User: How can an antibody grip a site where positively charged arginines lie among hydrophobic side chains and exposed loop backbone? The target is a bacterial addiction module toxin of the HicA family.

Target: MAKHPNKHIRQAIEYAEQNGWTFVKAGPRSHLFGRLYCPRRDPDGHIFGVQSTPRVPENHARDIRRAVDRCEHPTE

Starting antibody Fv: VH: QVQLVQSGAEVKKPGASVKVSCKAFGYTFTDYYIHWVRQAPGQGLEWVGWINPESGETNYAQKFQGRVTMTRDTSISTAYMELSRLRSDDTAVYYCARGLGNFAILVIWGQGTMVTVSS VL: DIQMTQSPSSVSASVGDRVTIACRASESIDKLLNWYQQRPGKAPQLLIYAASLLFSGVPSRFSGSGSGTDFTLTINSLQPEDFATYYCQQDDDDSPTFGGGTKLEIK

Structure prediction before any mutation:
Amino acid sequence: MAKHPNKHIRQAIEYAEQNGWTFVKAGPRSHLFGRLYCPRRDPDGHIFGVQSTPRVPENHARDIRRAVDRCEHPTE
Amino acid sequence: QVQLVQSGAEVKKPGASVKVSCKAFGYTFTDYYIHWVRQAPGQGLEWVGWINPESGETNYAQKFQGRVTMTRDTSISTAYMELSRLRSDDTAVYYCARGLGNFAILVIWGQGTMVTVSS
Amino acid sequence: DIQMTQSPSSVSASVGDRVTIACRASESIDKLLNWYQQRPGKAPQLLIYAASLLFSGVPSRFSGSGSGTDFTLTINSLQPEDFATYYCQQDDDDSPTFGGGTKLEIK
């Protein structure tokens, strides 16, 4: 599996996976690098689109971490 | 309770137009895309298009480009699909469905609206 | 558009059997594939997304696998309520497409 070229985004993806999120690489037609699916499997579940070349990579990595931290449902 | 409730069955003649409504309950209507999927009798599922209720942006399957218009009214949490220049092979059940996280993972479906096109 | 081909178009099986249904994409979609069940006269319902993630409320006898172009839906220990038509659907690009469906009939 090819890893994200940006170190901060790679580490944010690893953080998400450590918190039960599933990373799925996008196909060749997608503008995204991949998607992060939260541990919920219901209509309230979250999906975060990971960009290949975000304008500000460190902000994008922070947004990933925030999405993971704000997903309160799996911490019951 | 999250649900999508569609308008009732329609009978139309070739050349006419039909407009189907889809009212959302139990969630923030503007947070999720609405997809339209149709199914001719005894046939499979066919994606028609989506609308982003927040912006009004749409994307239609190539087959329907030029004949379909999708709109919404955010004040009543309702999406619409209008299909024009109807022909008999447009006879189908038309579903609206809500995506997950703005992706085409169709987690909530309306009950369907039968549209019959006959001469 | 990405074309989705399902096989077989129909299958007959007995309660308790293991059934597999195949779906092939015309080009790689990695794991961006969803499965739906449609019982007669009802709207479709999501079973699986991202090839293998089981949607909430779906019995564990359902599973999905595959990546790239070749995917399978498996039903272990078939139950009478599993009589339905099953559809695969790609969501990799802006124009989602469905397979032609597989009708599962109980012997």

Model: It has to balance charge pairing, hydrogen bonding and fit. Every structure and outcome here is computed, with rankings drawn from predicted interfaces rather than measured affinities. Numbering is sequential along each chain, and the template is the best design so far.

User: Does the variant with light Leu53 to Tyr and Leu54 to Phe show enhanced affinity over the template?

Model: No, predicted affinity is diminished. In the template, CDR-L2 Leu53 rests against target Tyr37 and Arg41, while light Leu54 only grazes that arginine. The larger rings may crowd this patch, but the variant has no reliable pose to show which matters.

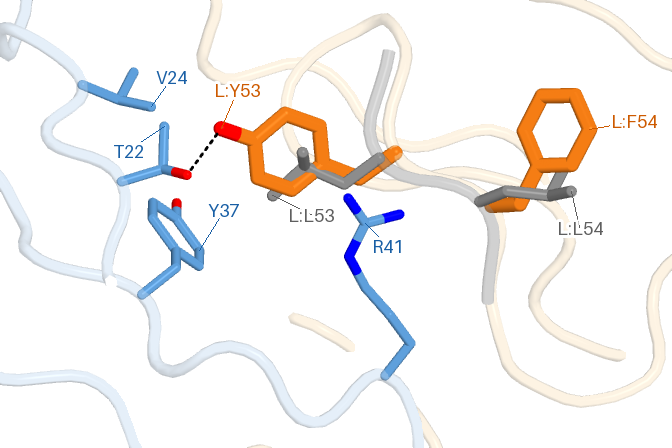
Light Leu53 to Tyr and Leu54 to Phe, with old side chains gray, new ones orange, and target residues including Tyr37 and Arg41 blue. Each close-up shows one of several predicted models, with close polar atoms joined by dashes; the description keeps to bonds found in a majority of the models.

User: Is light Phe55 to Ile with Asp92 to Tyr better, worse or the same for binding?

Model: Far worse, as predicted. Light Phe55 covers target Arg41, Asp42 and Pro43, and CDR-L3 Asp92 hydrogen-bonds to the backbone of target Gly27. Separate patches change together and the new placement is uncertain, so neither mutation takes the blame alone.

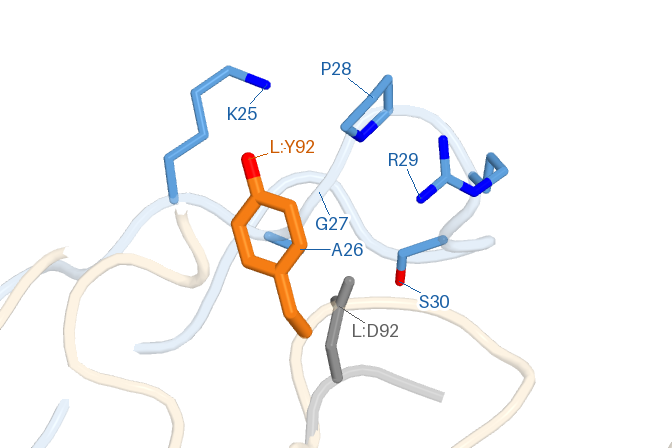
Light Asp92 to Tyr beside target Lys25 through Ser30.

User: Does light Ser56 to Asp with Asp92 to Tyr make a weaker binder?

Model: Yes, it is predicted to be weaker. Light Asp56 keeps the backbone hydrogen bond to target Arg41 but brings negative charge close to target Asp42. Light Tyr92 still touches target Gly27 without bonding to it. Either the repulsion or the lost bond could contribute.

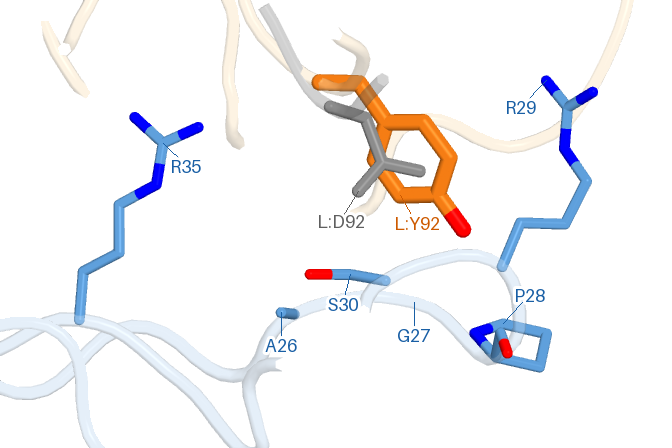
Light Asp92 to Tyr near target Gly27, Arg29 and Arg35.

User: Does light Phe55 to Lys enhance affinity?

Model: No, modelled affinity is diminished. The ring lying across target Arg41 through Pro43 gives way to a flexible cation. No dependable pose emerges, but lysine plausibly suits a spot between arginine and proline poorly.

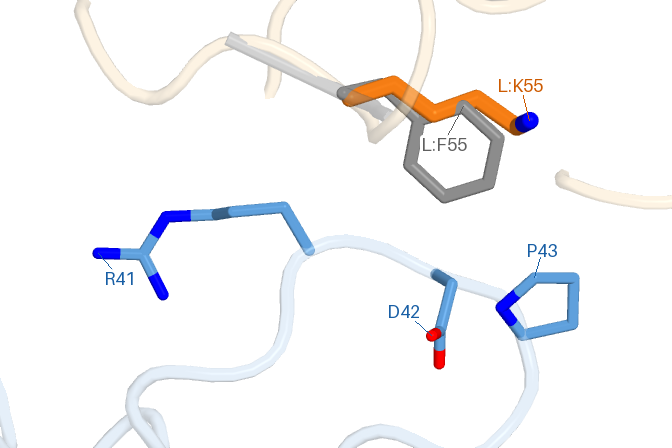
Light Phe55 to Lys, overlaid on the earlier pose, with target Arg41, Asp42 and Pro43.

User: How does heavy Leu100 to Met with light Asp92 to Leu compare with the template?

Model: About the same in predicted binding. In CDR-H3, Leu100 meets target Pro43, Gly45 and Ile47, whereas methionine retains only Ile47. Light Leu92 trades the bond to target Gly27 for packing against target Arg29. The template stays.

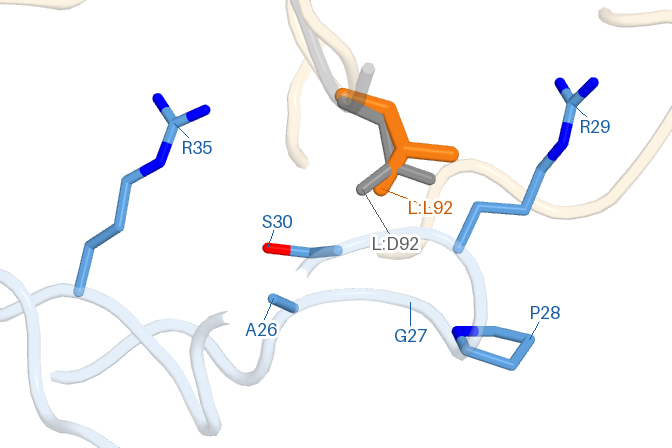
Light Asp92 to Leu near target Gly27 and Arg29.

User: Does light Asp92 to Glu weaken binding?

Model: No, predicted binding is essentially unchanged. The longer acid bonds to the backbone of target Arg29 and Ser30 instead of Gly27, apparently an even exchange along the same loop.

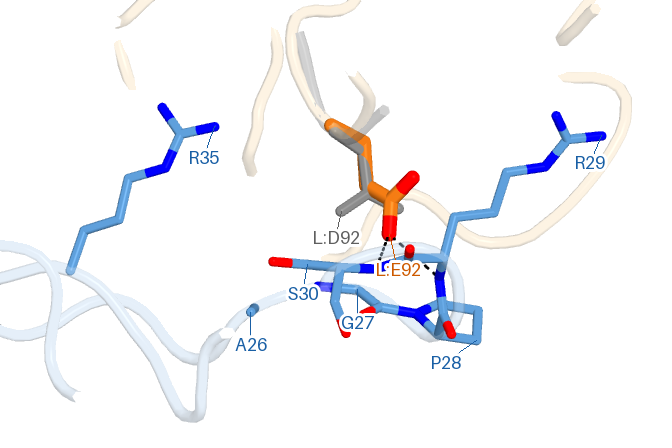
Light Asp92 to Glu with target Gly27, Arg29 and Ser30.

User: Does light Asp92 to Trp enhance affinity?

Model: No, predicted affinity is greatly diminished. A bulky indole replaces the small acid bonded to target Gly27. It probably fits badly against that loop, though the variant cannot be placed with confidence.

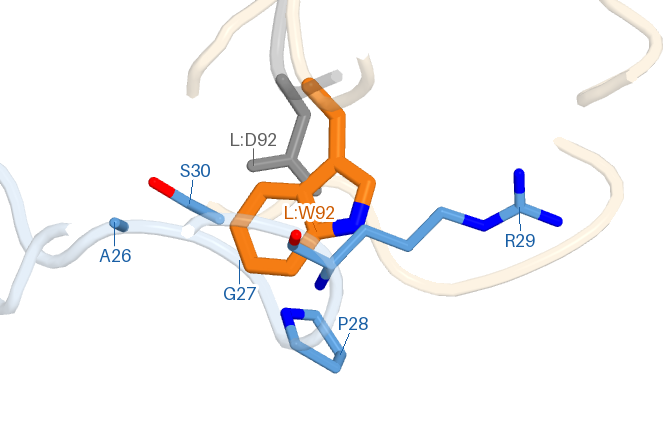
Light Asp92 to Trp, overlaid on the earlier pose, beside target Ala26 through Ser30.

User: Is light Glu27 to Leu with Tyr49 to Trp better, worse or the same?

Model: Far worse in the prediction. Light Glu27 forms a salt bridge with target Arg29. Light Tyr49, a framework residue, lies against target Tyr37 and Arg41 and bonds to the Arg40 backbone. Both the charge and the hydroxyl disappear, and without a trustworthy pose the cause stays open.

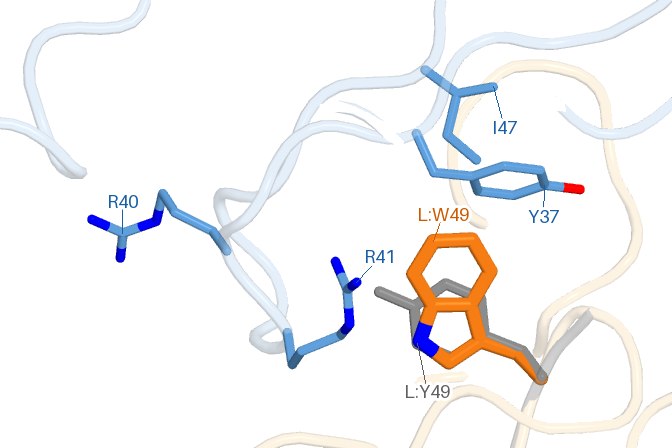
Light Tyr49 to Trp, overlaid on the earlier pose, with target Tyr37, Arg40 and Arg41.

User: Does light Glu27 to Trp make a weaker binder?

Model: No, computed binding is about the same. This CDR-L1 position loses its salt bridge but still contacts target Arg29. An aromatic face can lie favorably against arginine, which may compensate.

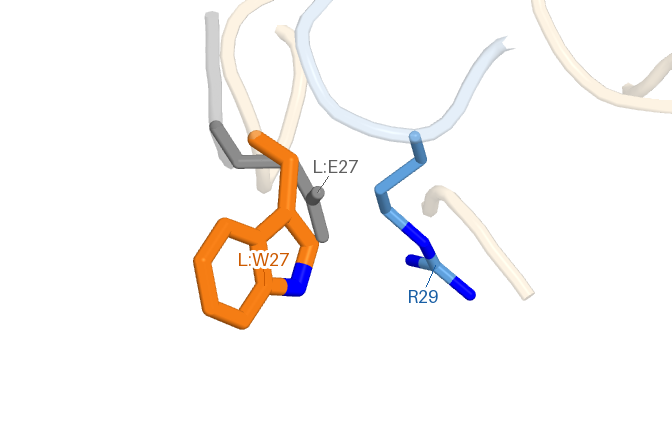
Light Glu27 to Trp beside target Arg29.

User: Does light Phe55 to Leu enhance affinity?

Model: No, predicted affinity is comparable. Leucine keeps contact with target Asp42 while giving up Arg41 and Pro43. Given the lysine result, hydrophobic character seems more important here than the ring itself.

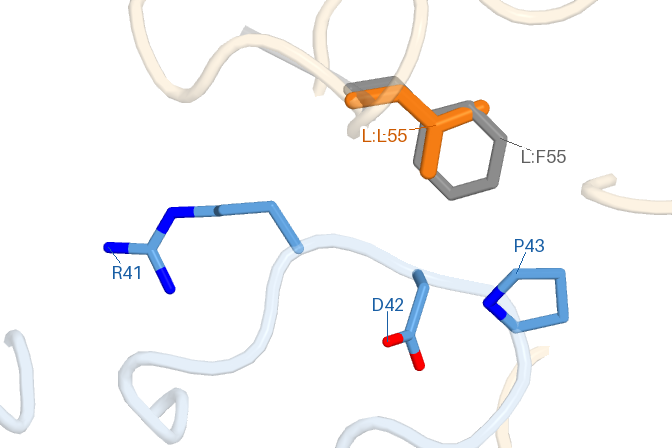
Light Phe55 to Leu with target Arg41, Asp42 and Pro43.

User: Is heavy Phe103 to Trp with Ile105 to Trp better, worse or the same?

Model: Far worse, by prediction. Heavy Phe103 nestles against target Leu32, Arg35 and Ile47, while heavy Ile105 skims target Arg35, Tyr37 and Ile47. Enlarging both may overfill the space, although no reliable structure confirms this.

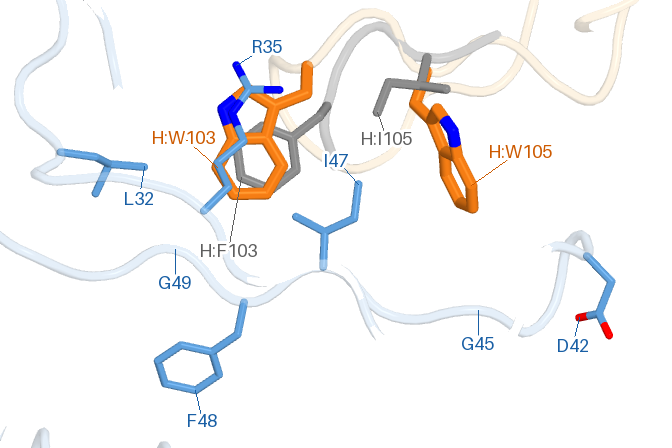
Heavy Phe103 to Trp and Ile105 to Trp near target Leu32, Arg35 and Ile47.

User: Does light Asp93 to Trp weaken binding?

Model: No, modelled binding holds about level. Tryptophan preserves packing against target Arg29 without the salt bridge, suggesting that this charge pair is also replaceable. The starting design remains the template.

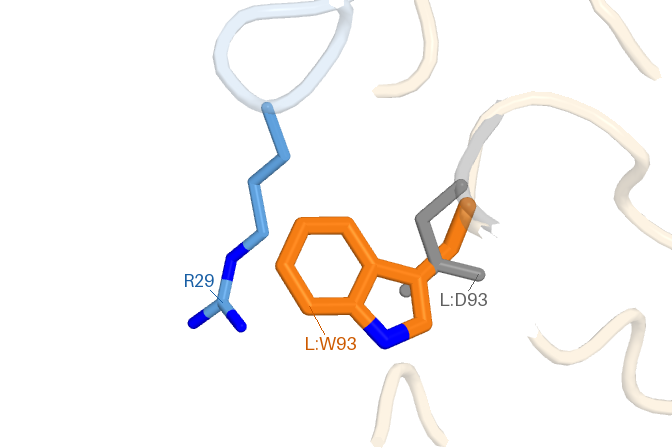
Light Asp93 to Trp beside target Arg29.

User: Does light Lys31 to Gly enhance affinity?

Model: Yes, predicted affinity is enhanced, and this variant becomes the template. The lysine only brushes target Val24, and glycine has similarly faint contact with Val24 and Lys25. Neighboring light Asp30 gains packing against target Lys25 but loses its bond to target Gly27. Removing a positive charge near a basic surface, or freeing the CDR-L1 backbone, may explain the gain.

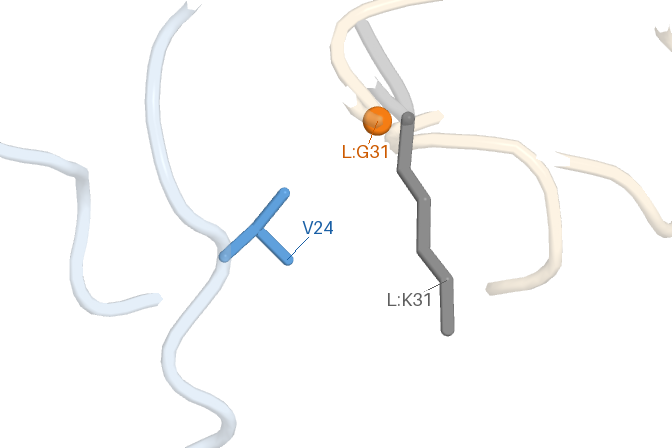
Light Lys31 to Gly near target Val24.

User: Is light Tyr49 to Glu better, worse or the same as this template?

Model: About the same, as modelled, so it is not kept. Glutamate holds on to target Tyr37 but loses the contacts with Arg40 and Arg41. New contacts elsewhere, including heavy Ile105 with target Tyr37 and light Ala50 with target Val24, may offset that.

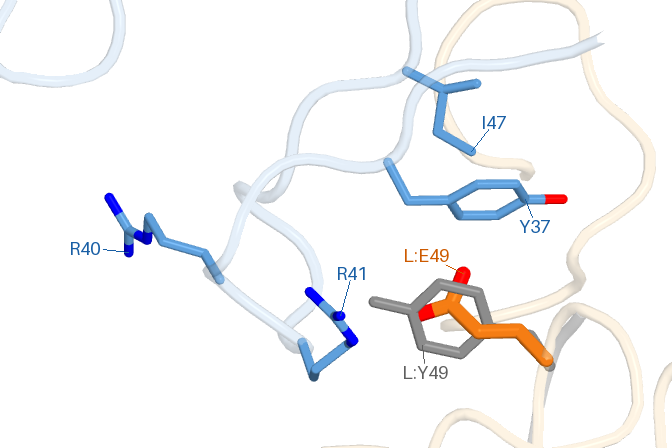
Light Tyr49 to Glu with target Tyr37, Arg40 and Arg41.

User: Does light Asp92 to Tyr alone make a weaker binder?

Model: Yes, weaker in the prediction. Tyrosine loses the bond to target Gly27 and scarcely reaches Arg29, Ser30 and Arg35. Heavy Phe103 also loses contact with target Leu32. As with tryptophan, a large ring seems ill suited to this position.

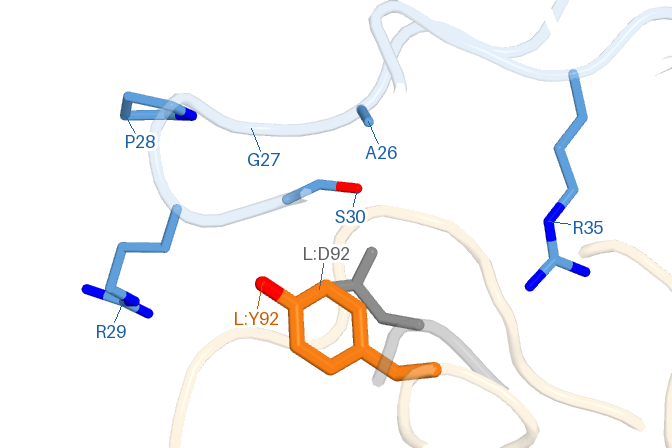
Light Asp92 to Tyr with target Gly27, Arg29, Ser30 and Arg35.

User: Does light Leu53 to Tyr with Phe55 to Tyr enhance affinity?

Model: No, predicted affinity is sharply diminished, and the antibody sits differently. Light Tyr53 loses target Tyr37 and only grazes Arg41, while light Tyr55 retains just target Pro43. CDR-L2 may not accommodate the added bulk and hydroxyls, but the mutations' effects cannot be separated.

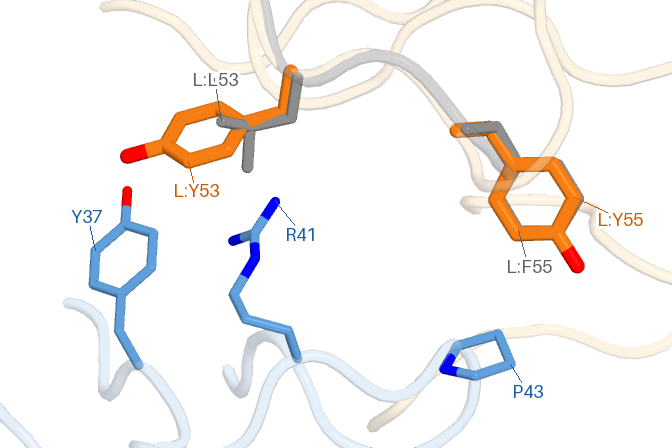
Light Leu53 to Tyr and Phe55 to Tyr, with the old binder overlaid on the new pose, near target Tyr37, Arg41 and Pro43.

User: Is heavy Glu54 to Lys with Ile105 to Val better, worse or the same?

Model: Better in predicted binding, and both mutations enter the template. Heavy position 54, in CDR-H2, has no stable target contact before or after. Heavy Val105 keeps only isoleucine's faint contact with target Ile47, and light Ser56 gains a hydrogen bond to the backbone of target Arg41. These contacts do not clearly explain the gain or assign it to either mutation.

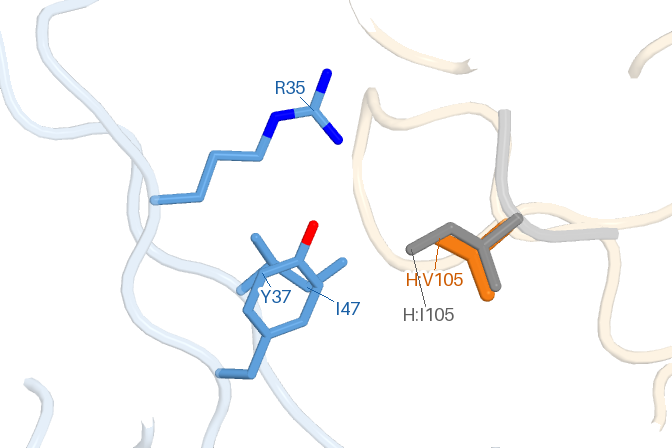
Heavy Ile105 to Val near target Arg35, Tyr37 and Ile47.

User: Does light Asp30 to Gly make a weaker binder?

Model: No, it is predicted to be stronger and is carried forward. Aspartate lies against target Lys25, Ala26 and Gly27, which glycine hardly touches. However, light Gly31 now makes a backbone-to-backbone hydrogen bond with target Lys25, light Ser28 meets target Pro28, and light Asp92 bonds to target Ser30, although light Ser56 loses its added bond. Glycine probably lets CDR-L1 settle closer.

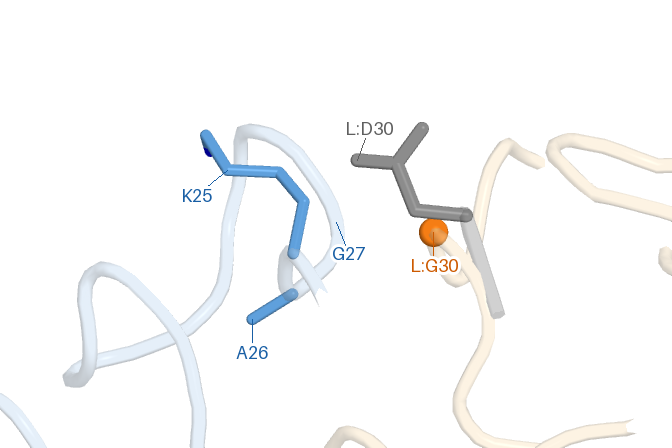
Light Asp30 to Gly beside target Lys25, Ala26 and Gly27.

User: Which design ranks best overall?

Model: The one combining light Asp30 to Gly and Lys31 to Gly with heavy Glu54 to Lys and Ile105 to Val. Its predicted binding is far better than the start's, and its interface is modelled with confidence.

Sequence: VH: QVQLVQSGAEVKKPGASVKVSCKAFGYTFTDYYIHWVRQAPGQGLEWVGWINPKSGETNYAQKFQGRVTMTRDTSISTAYMELSRLRSDDTAVYYCARGLGNFAVLVIWGQGTMVTVSS VL: DIQMTQSPSSVSASVGDRVTIACRASESIGGLLNWYQQRPGKAPQLLIYAASLLFSGVPSRFSGSGSGTDFTLTINSLQPEDFATYYCQQDDDDSPTFGGGTKLEIK

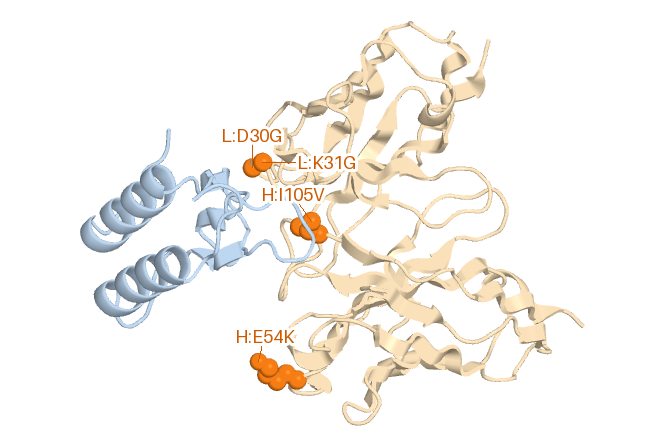
The final complex, with the target pale blue, the binder pale orange and side chains that differ from the start as orange spheres.

User: What does this target want from a binder?

Model: The predictions favor hydrophobic packing edged with polar contacts. Heavy Leu100, Phe103, Val107 and Ile108 cover target Leu32, Pro43 and Ile47, heavy Arg98 bonds to the target Pro43 backbone, and light Asp91 pairs with target Arg35, though no variant isolates these roles. Light Tyr49, Leu53 and Ser56 hold the patch around target Tyr37 and Arg41.

On the light chain, the predictions favor glycines at 30 and 31, phenylalanine or leucine at 55, and an acid at 92, where leucine also appears tolerable. Target Arg29 accepts an acid or tryptophan at light 27 or 93, changed singly. The predictions argue against lysine at light 55, large rings at light 92, and paired aromatic substitutions in CDR-L2 or at heavy 103 and 105.